Minibinder variants against GABA receptor-associated protein-like 3

The starting design was a 73-residue minibinder with three helices and a short strand, which lay along a strand of its target, gamma-aminobutyric acid receptor-associated protein-like 3. All structures and binding effects described here were predicted by computer, and none was measured in a laboratory.

Target sequence: MKFQYKEVHPFEYRKKEGEKIRKKYPDRVPLIVEKAPKARVPDLDRRKYLVPSDLTDGQFYLLIRKRIHLRPEDALFFFVNNTIPPTSATMGQLYEDSHEEDDFLYVAYSNESVYGK

Starting design: MSEPEKLMEEAYEETLEAIKNEGLTKEEAEQQFKAALVVFVDEDDEEEYDAQDRIAKRYVKRFNKALKEIFGQ

Predicted complex (target, then binder):
Amino acid sequence: MKFQYKEVHPFEYRKKEGEKIRKKYPDRVPLIVEKAPKARVPDLDRRKYLVPSDLTDGQFYLLIRKRIHLRPEDALFFFVNNTIPPTSATMGQLYEDSHEEDDFLYVAYSNESVYGK
Amino acid sequence: MSEPEKLMEEAYEETLEAIKNEGLTKEEAEQQFKAALVVFVDEDDEEEYDAQDRIAKRYVKRFNKALKEIFGQ
């Protein structure tokens, strides 16, 4: 998946940041959250999030819907490794399974159920 | 009031109202409030991280006190 955070920042910068956050805030996991390519949804004003490790995907989903001001009828899907994560998975479980080598978990969001469409 | 503090206040009030209006259990209320503990910052602002963390901790204390009063713990 394509993320602006990776295009703007070299790996060493991102790794230092990820390690620092994990040490300083051990009860949280660092996320990069960006709009998927071609998605027709509002942008977030922030891309870096520190989320409680026991927050579920479904709870984070509701937070993001609220932050980008989606109407109840508007669709939203998250993607981690090109896959829609289970609603009941915690961010800590997703982080352990899917964080990148820079210690960030990368999440894309879209109004489409297929990444990049 | 800062934007992070505003968001915490809104989440606090919404959760307390949901207990009253929807009959949330203690556990459901805790889960609903947990989303407000998400911290978001610009990349190079460690002081903003710390400031948001301090606000979040203050609201956790308020929230736990409110739950004790409501649920008797």
């Amino acid at each position: 998946m394509k993320f602006q955070y990776k295009e703007v920042h070299p790996f060493e910068y991102r790794k230092k940041e990820g390690e620092k956050i994990r040490k300083k805030y051990p009860d949280r996991v660092p996320l990069i959250v960006e709009k998927a390519p071609k998605a027709r949804v509002p942008d977030l004003d922030r891309r870096k999030y520190l989320v409680p490790s026991d927050l579920t995907d479904g709870q984070f989903y509701l937070l993001i819907r609220k932050r980008i001001h989606l109407r109840p009828e508007d669709a939203l899907f998250f993607f981690v490794n090109n896959t829609i994560p289970p609603t009941s998975a915690t961010m800590g479980q997703l982080y352990e399974d899917s964080h990148e080598e820079d210690d960030f978990l990368y999440v894309a969001y879209s109004n489409e159920s297929v990444y990049g469409k | 009031m800062s934007e992070p503090e505003k968001l915490m206040e809104e989440a606090y009030e919404e959760t307390l109202e949901a207990i009253k209006n929807e009959g949330l259990t203690k556990e459901e209320a805790e889960q609903q409030f947990k989303a407000a503990l998400v911290v978001f910052v610009d990349e190079d602002d460690e002081e903003e991280y710390d400031a948001q963390d301090r606000i979040a901790k203050r609201y956790v204390k308020r929230f736990n006190k409110a739950l004790k009063e409501i649920f008797g713990q």

At the centre, binder Val39 paired its backbone with target Leu50. On either side, binder Val38 rested on target Tyr49, Val51 and Leu63, and binder Phe40 on target Arg46, Tyr49 and Arg67. The binder's first helix reached target Lys66, while its second met target Pro52, Asp54, Leu55 and Gln59. The loop after the strand passed target Tyr5, His9 and Tyr13, and the acidic third helix lay beside target Lys20, Lys24 and Tyr25. Each candidate was made from, and compared with, the best design so far, called the working design.

1. With Glu14→Tyr, the binder's predicted grip on the target loosened. Glu14, in the binder's first helix, had formed a salt bridge with target Lys66. The tyrosine variant could not be placed on the target with confidence, so its contacts were unknown. A neutral ring cannot replace a charge pair, which may account for the loss. The starting design remained the working design.

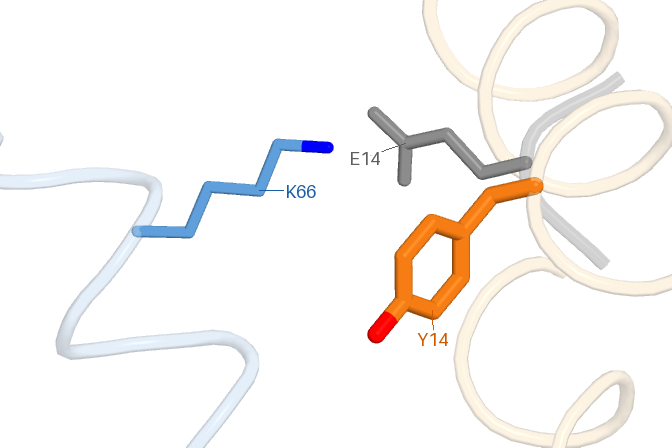
Binder Glu14→Tyr beside target Lys66, with the old side chain in gray, the new one in orange and the target residue in blue. Each close-up shows one of several predicted models, with close polar atoms joined by dashes; the text counts only contacts that most of the models share.

2. Leu37→Trp was predicted to be unfavorable for binding. Binder Leu37 sat in the loop leading into the strand, where its backbone hydrogen-bonded to target Arg28. No reliable bound arrangement emerged with tryptophan. The bulky ring may have been hard to accommodate in this loop, though there were no contacts to confirm it. Leucine stayed.

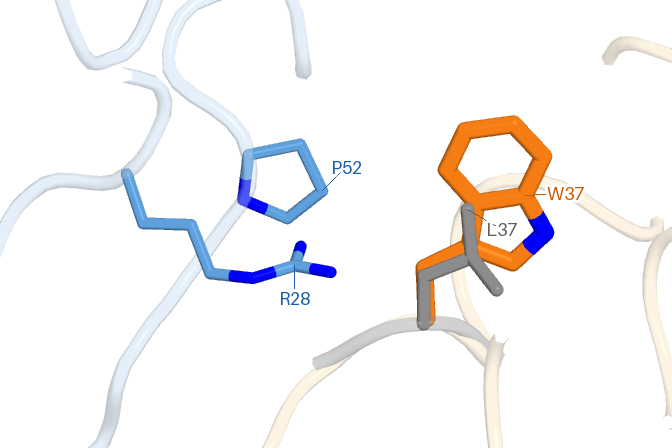
Binder Leu37→Trp with target Arg28 and Pro52.

3. With Gln31→Asn swapped in, the modelled binder ended up binding much like the working design. Gln31, in the binder's second helix, had leaned against target Gln59 and hydrogen-bonded to it through the binder backbone. The shorter asparagine kept the bond and gave up the packing, which suggested that the packing contributed little. The mutation was not carried forward.

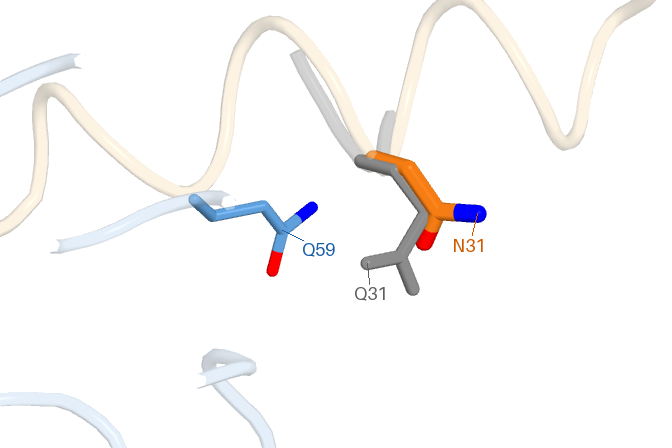
Binder Gln31→Asn beside target Gln59.

4. Judged against the working design, Glu43→Pro conferred diminished predicted binding. Binder Glu43, in the loop after the strand, had lain against target Tyr5 and His9 and hydrogen-bonded to the histidine. The proline variant's position on the target was uncertain. Proline has no polar side chain and restricts the backbone, and either property could have unsettled the loop. Glutamate was retained.

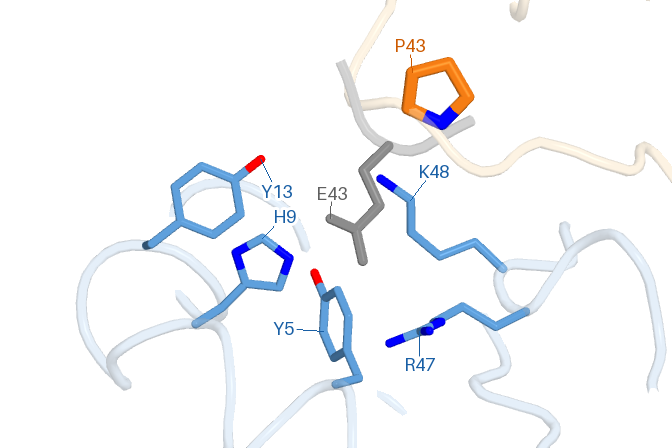
Binder Glu43→Pro among target Tyr5, His9, Tyr13, Arg47 and Lys48.

5. Carrying Gln31→Leu, the binder was expected to attach less firmly. Glutamine had engaged target Gln59, whereas leucine yielded no trustworthy model of the complex. Since asparagine had been tolerated, a polar amide seemed to suit this position better than a hydrocarbon of similar size. The working design kept Gln31.

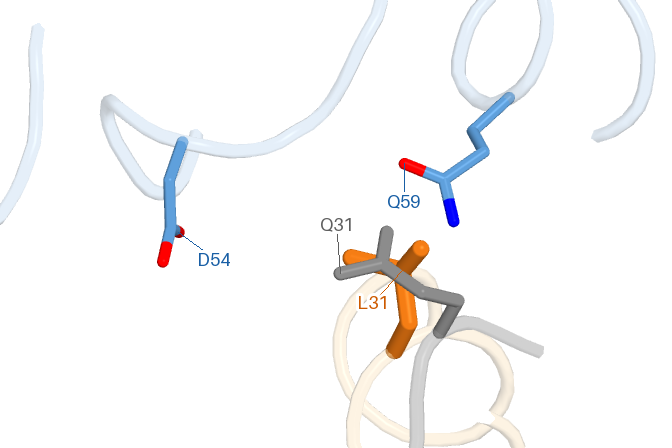
Binder Gln31→Leu with target Asp54 and Gln59.

6. The computed grip of the Val39→Ile variant on the target tightened. Isoleucine preserved the binder strand's backbone hydrogen bond to target Leu50 and added side-chain packing against target Arg28 and Leu50. Both residues are β-branched and suit a strand, but isoleucine's extra carbon probably covered surface that valine could not reach. Although binder Glu46 lost its salt bridge to target Lys24, this candidate became the working design.

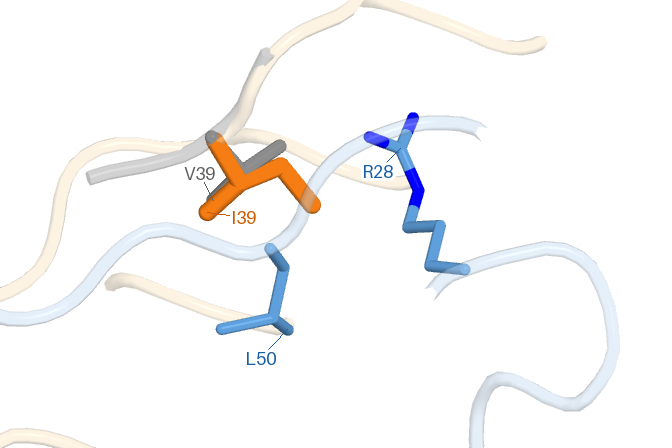
Binder Val39→Ile beside target Arg28 and Leu50.

7. Lys34→Asn was computed to be unfavorable for binding. Lys34, in the binder's second helix, had stretched across target Pro52, Asp54 and Leu55 and formed a salt bridge with the aspartate. Asparagine still touched Pro52 but offered Asp54 only a hydrogen bond, and binder Ile39 lost its packing against target Leu50. Lysine's length and charge probably both mattered, and it was kept.

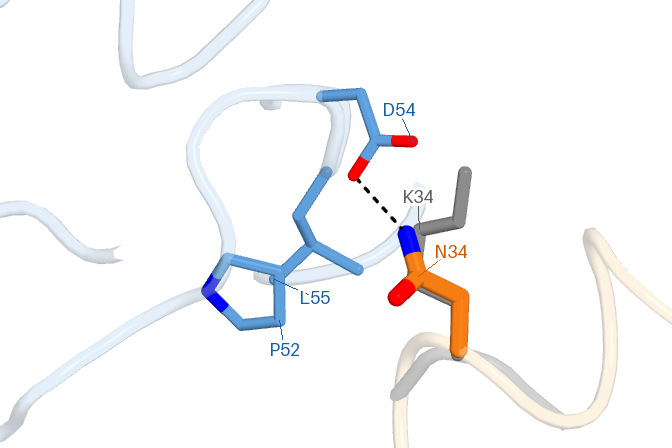
Binder Lys34→Asn with target Pro52, Asp54 and Leu55.

8. Swapping in Ala35→Ile left predicted binding about level with the working design. Binder Ala35, also in the second helix, had only grazed target Leu55 and Leu63. Isoleucine settled against target Gln59 and Leu63, and salt bridges appeared elsewhere. However, binder Lys34 lost its packing against target Pro52 and Leu55, as did binder Val38 against target Tyr49. The gains and losses may have cancelled, and alanine stayed.

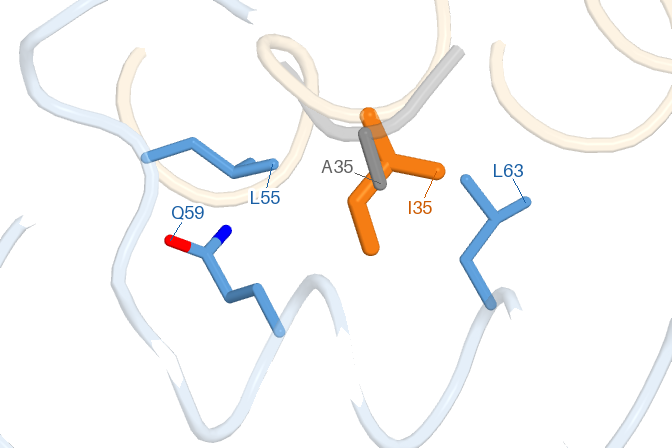
Binder Ala35→Ile near target Leu55, Gln59 and Leu63.

9. Relative to the working design, Asp50→Gln conferred no appreciable change in modelled binding. Asp50, in the binder's third helix, had made a salt bridge to target Lys24 and a hydrogen bond to target Tyr25, while glutamine scarcely reached either. Binder Glu46 took up the pairing with Lys24, and binder Val41 gained a backbone hydrogen bond to target Arg47, which may have compensated. The mutation was set aside.

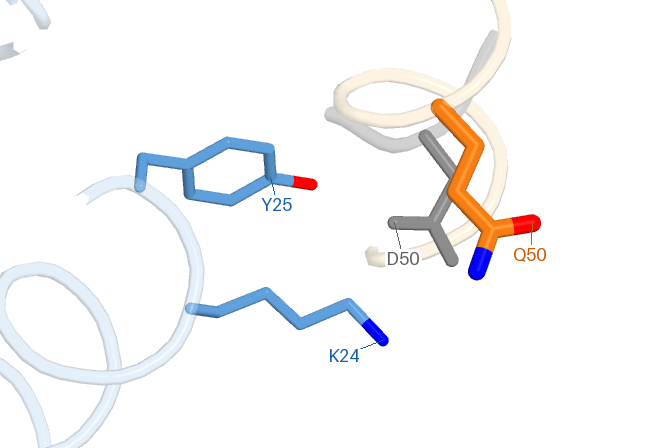
Binder Asp50→Gln beside target Lys24 and Tyr25.

10. Carrying Phe40→Met, the binder was predicted to attach more firmly. From the binder strand, methionine kept phenylalanine's contacts with target Arg46, Tyr49 and Arg67 and also reached target Leu63. Next to it, binder Val41 gained a backbone hydrogen bond to target Arg47. The flexible hydrophobic chain may have let the strands pair more closely. Met40 joined Ile39 in the working design.

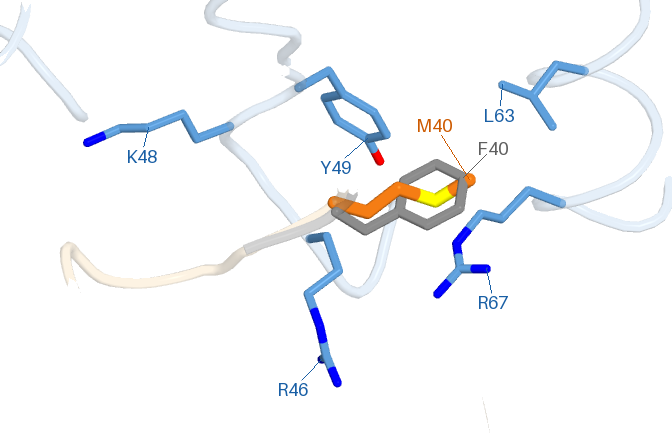
Binder Phe40→Met among target Arg46, Lys48, Tyr49, Leu63 and Arg67.

11. The modelled grip of the Leu7→Met variant neither tightened nor loosened appreciably. Leu7, in the binder's first helix, had made only glancing contact with target Arg67, and methionine did the same. Exchanging similar hydrophobic residues at the rim apparently offered the target nothing new, and leucine remained.

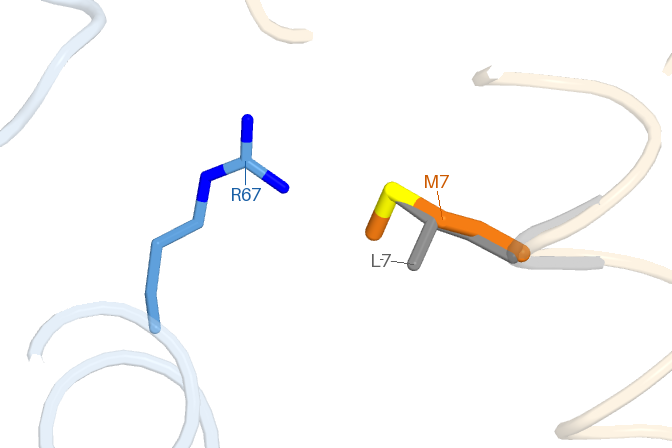
Binder Leu7→Met near target Arg67.

12. Leu37→Tyr was unfavorable for predicted binding. Tyrosine kept the binder loop's backbone hydrogen bond to target Arg28 and added packing against target Pro52. Binder Gln31 also gained a hydrogen bond to the backbone of target Asp54, and binder Asp53 a salt bridge to target Arg28. These added contacts did not explain the result, although it matched that of the other aromatic residue tried here. Leu37 was kept.

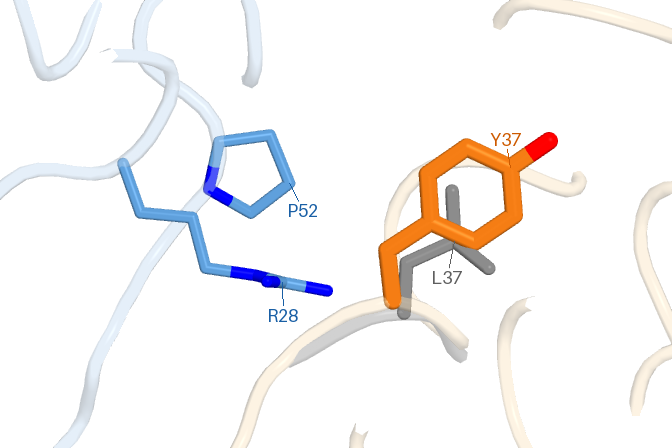
Binder Leu37→Tyr with target Arg28 and Pro52.

13. With Asp50→Met swapped in, the binder was expected to bind about as well as the working design. Methionine lay against target Lys24, replacing aspartate's salt bridge to that residue and its hydrogen bond to target Tyr25. Binder Glu46 switched its salt bridge from target Lys20 to Lys24. As with glutamine, the neighbouring acid may have covered for the missing charge. Aspartate stayed.

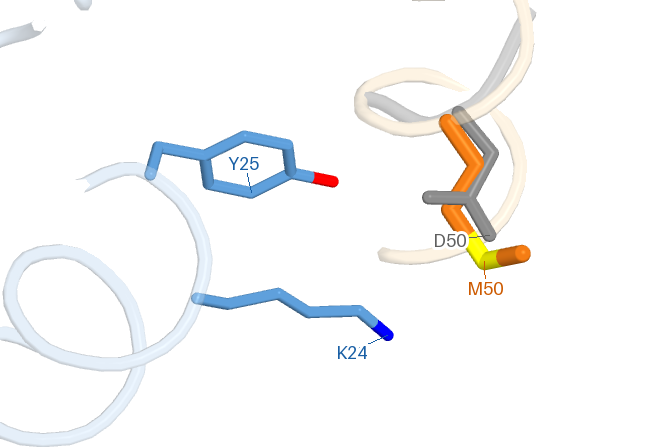
Binder Asp50→Met beside target Lys24 and Tyr25.

14. Judged against the working design, Lys34→Ala conferred greatly diminished binding in the prediction. The salt bridge to target Asp54 and the packing across target Pro52, Asp54 and Leu55 gave way to a faint touch on Leu55. Binder Gln31 also lost its packing against target Gln59, and binder Val41 its backbone bond to target Arg47. This suggested that lysine helped seat the wider interface, and it was retained.

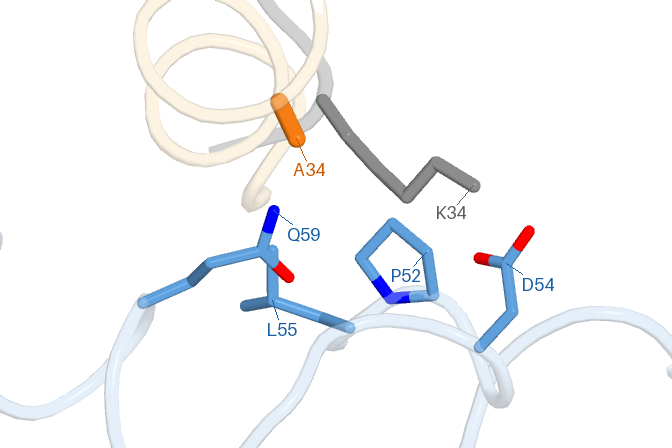
Binder Lys34→Ala with target Pro52, Asp54, Leu55 and Gln59.

15. Carrying Lys34→Phe, the binder was computed to attach far less firmly. No dependable placement was found to compare with lysine's contacts at target Pro52, Asp54 and Leu55. Taken with asparagine and alanine, the result implied that this site needed a long, flexible, positive side chain and that hydrophobic bulk was no substitute. The working design was unchanged.

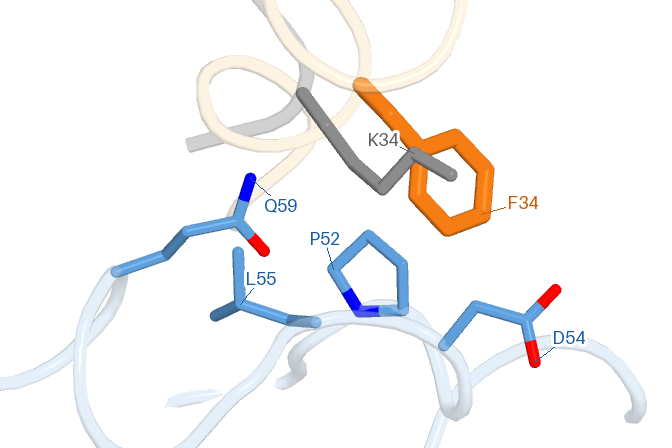
Binder Lys34→Phe with target Pro52, Asp54, Leu55 and Gln59.

16. With Ala56→Ile, the predicted grip on the target tightened. In the binder's third helix, alanine and isoleucine alike only brushed target Arg28, so local contacts did not explain the gain. Elsewhere, binder Glu46 regained its salt bridge to target Lys24, while binder Gln31 and Met40 lost their packing against target Gln59 and Leu63, respectively. A small shift in how the binder sat was one possible cause. Ile56 entered the working design.

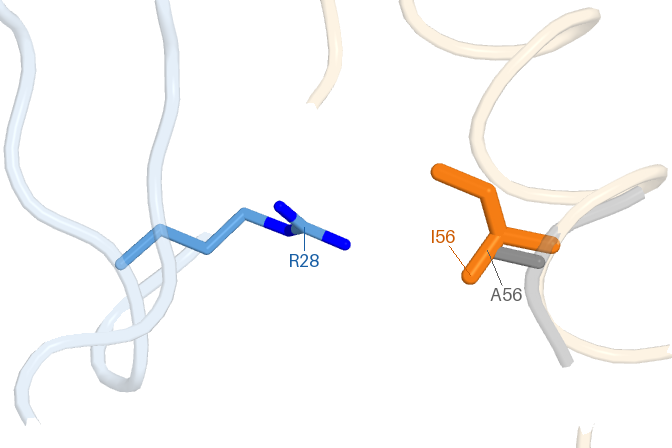
Binder Ala56→Ile near target Arg28.

17. Met40→Phe was predicted to be roughly neutral for binding. The restored phenylalanine met the same target residues as methionine, namely Arg46, Tyr49 and Arg67, and binder Asp42 gained contact with target Arg46. Methionine had stopped reaching target Leu63 once Ile56 was present, which may explain why its earlier advantage had faded. Met40 stayed.

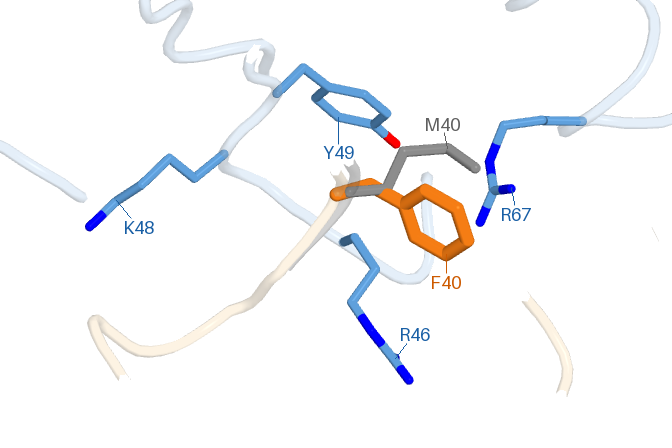
Binder Met40→Phe among target Arg46, Lys48, Tyr49 and Arg67.

The best design overall carried Val39→Ile/Phe40→Met/Ala56→Ile. Its predicted binding was far better than that of the starting design, and its interface was modelled with confidence.

Final design: MSEPEKLMEEAYEETLEAIKNEGLTKEEAEQQFKAALVIMVDEDDEEEYDAQDRIIKRYVKRFNKALKEIFGQ

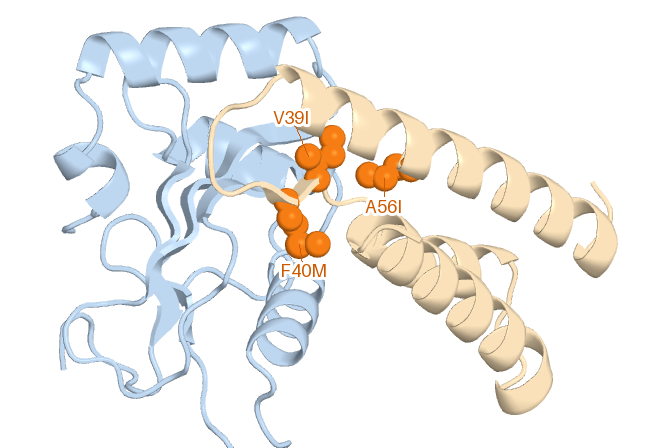
The whole final complex, with the target in pale blue, the binder in pale orange and the side chains that differ from the start as orange spheres.

For this target, the predictions favored a binder strand paired with the target's backbone, through binder Ile39 to target Leu50 and binder Val41 to target Arg47 and Lys48. Hydrophobic side chains accompanied that pairing. Binder Val38 covered target Tyr49, Val51 and Leu63, and isoleucine was preferred to valine at binder position 39. Position 40 took methionine or phenylalanine, with methionine ahead only before Ile56 was added. Isoleucine was preferred to alanine at position 56, for no clear structural reason.

Around the strand, the predictions most strongly favored keeping binder Lys34, whose long chain and positive charge suited target Asp54 and its hydrophobic neighbours. They also favored glutamate at binder position 14 opposite target Lys66, an amide at 31 beside target Gln59, leucine at 37 and glutamate at 43. The third helix presented acids to target Lys24, though binder Asp50 was replaceable with Glu46 nearby, and neither methionine at 7 nor isoleucine at 35 added anything overall. The binder changes to avoid, as modelled, were short or uncharged replacements for Lys34, large aromatic rings at 37, tyrosine at 14, leucine at 31 and proline at 43.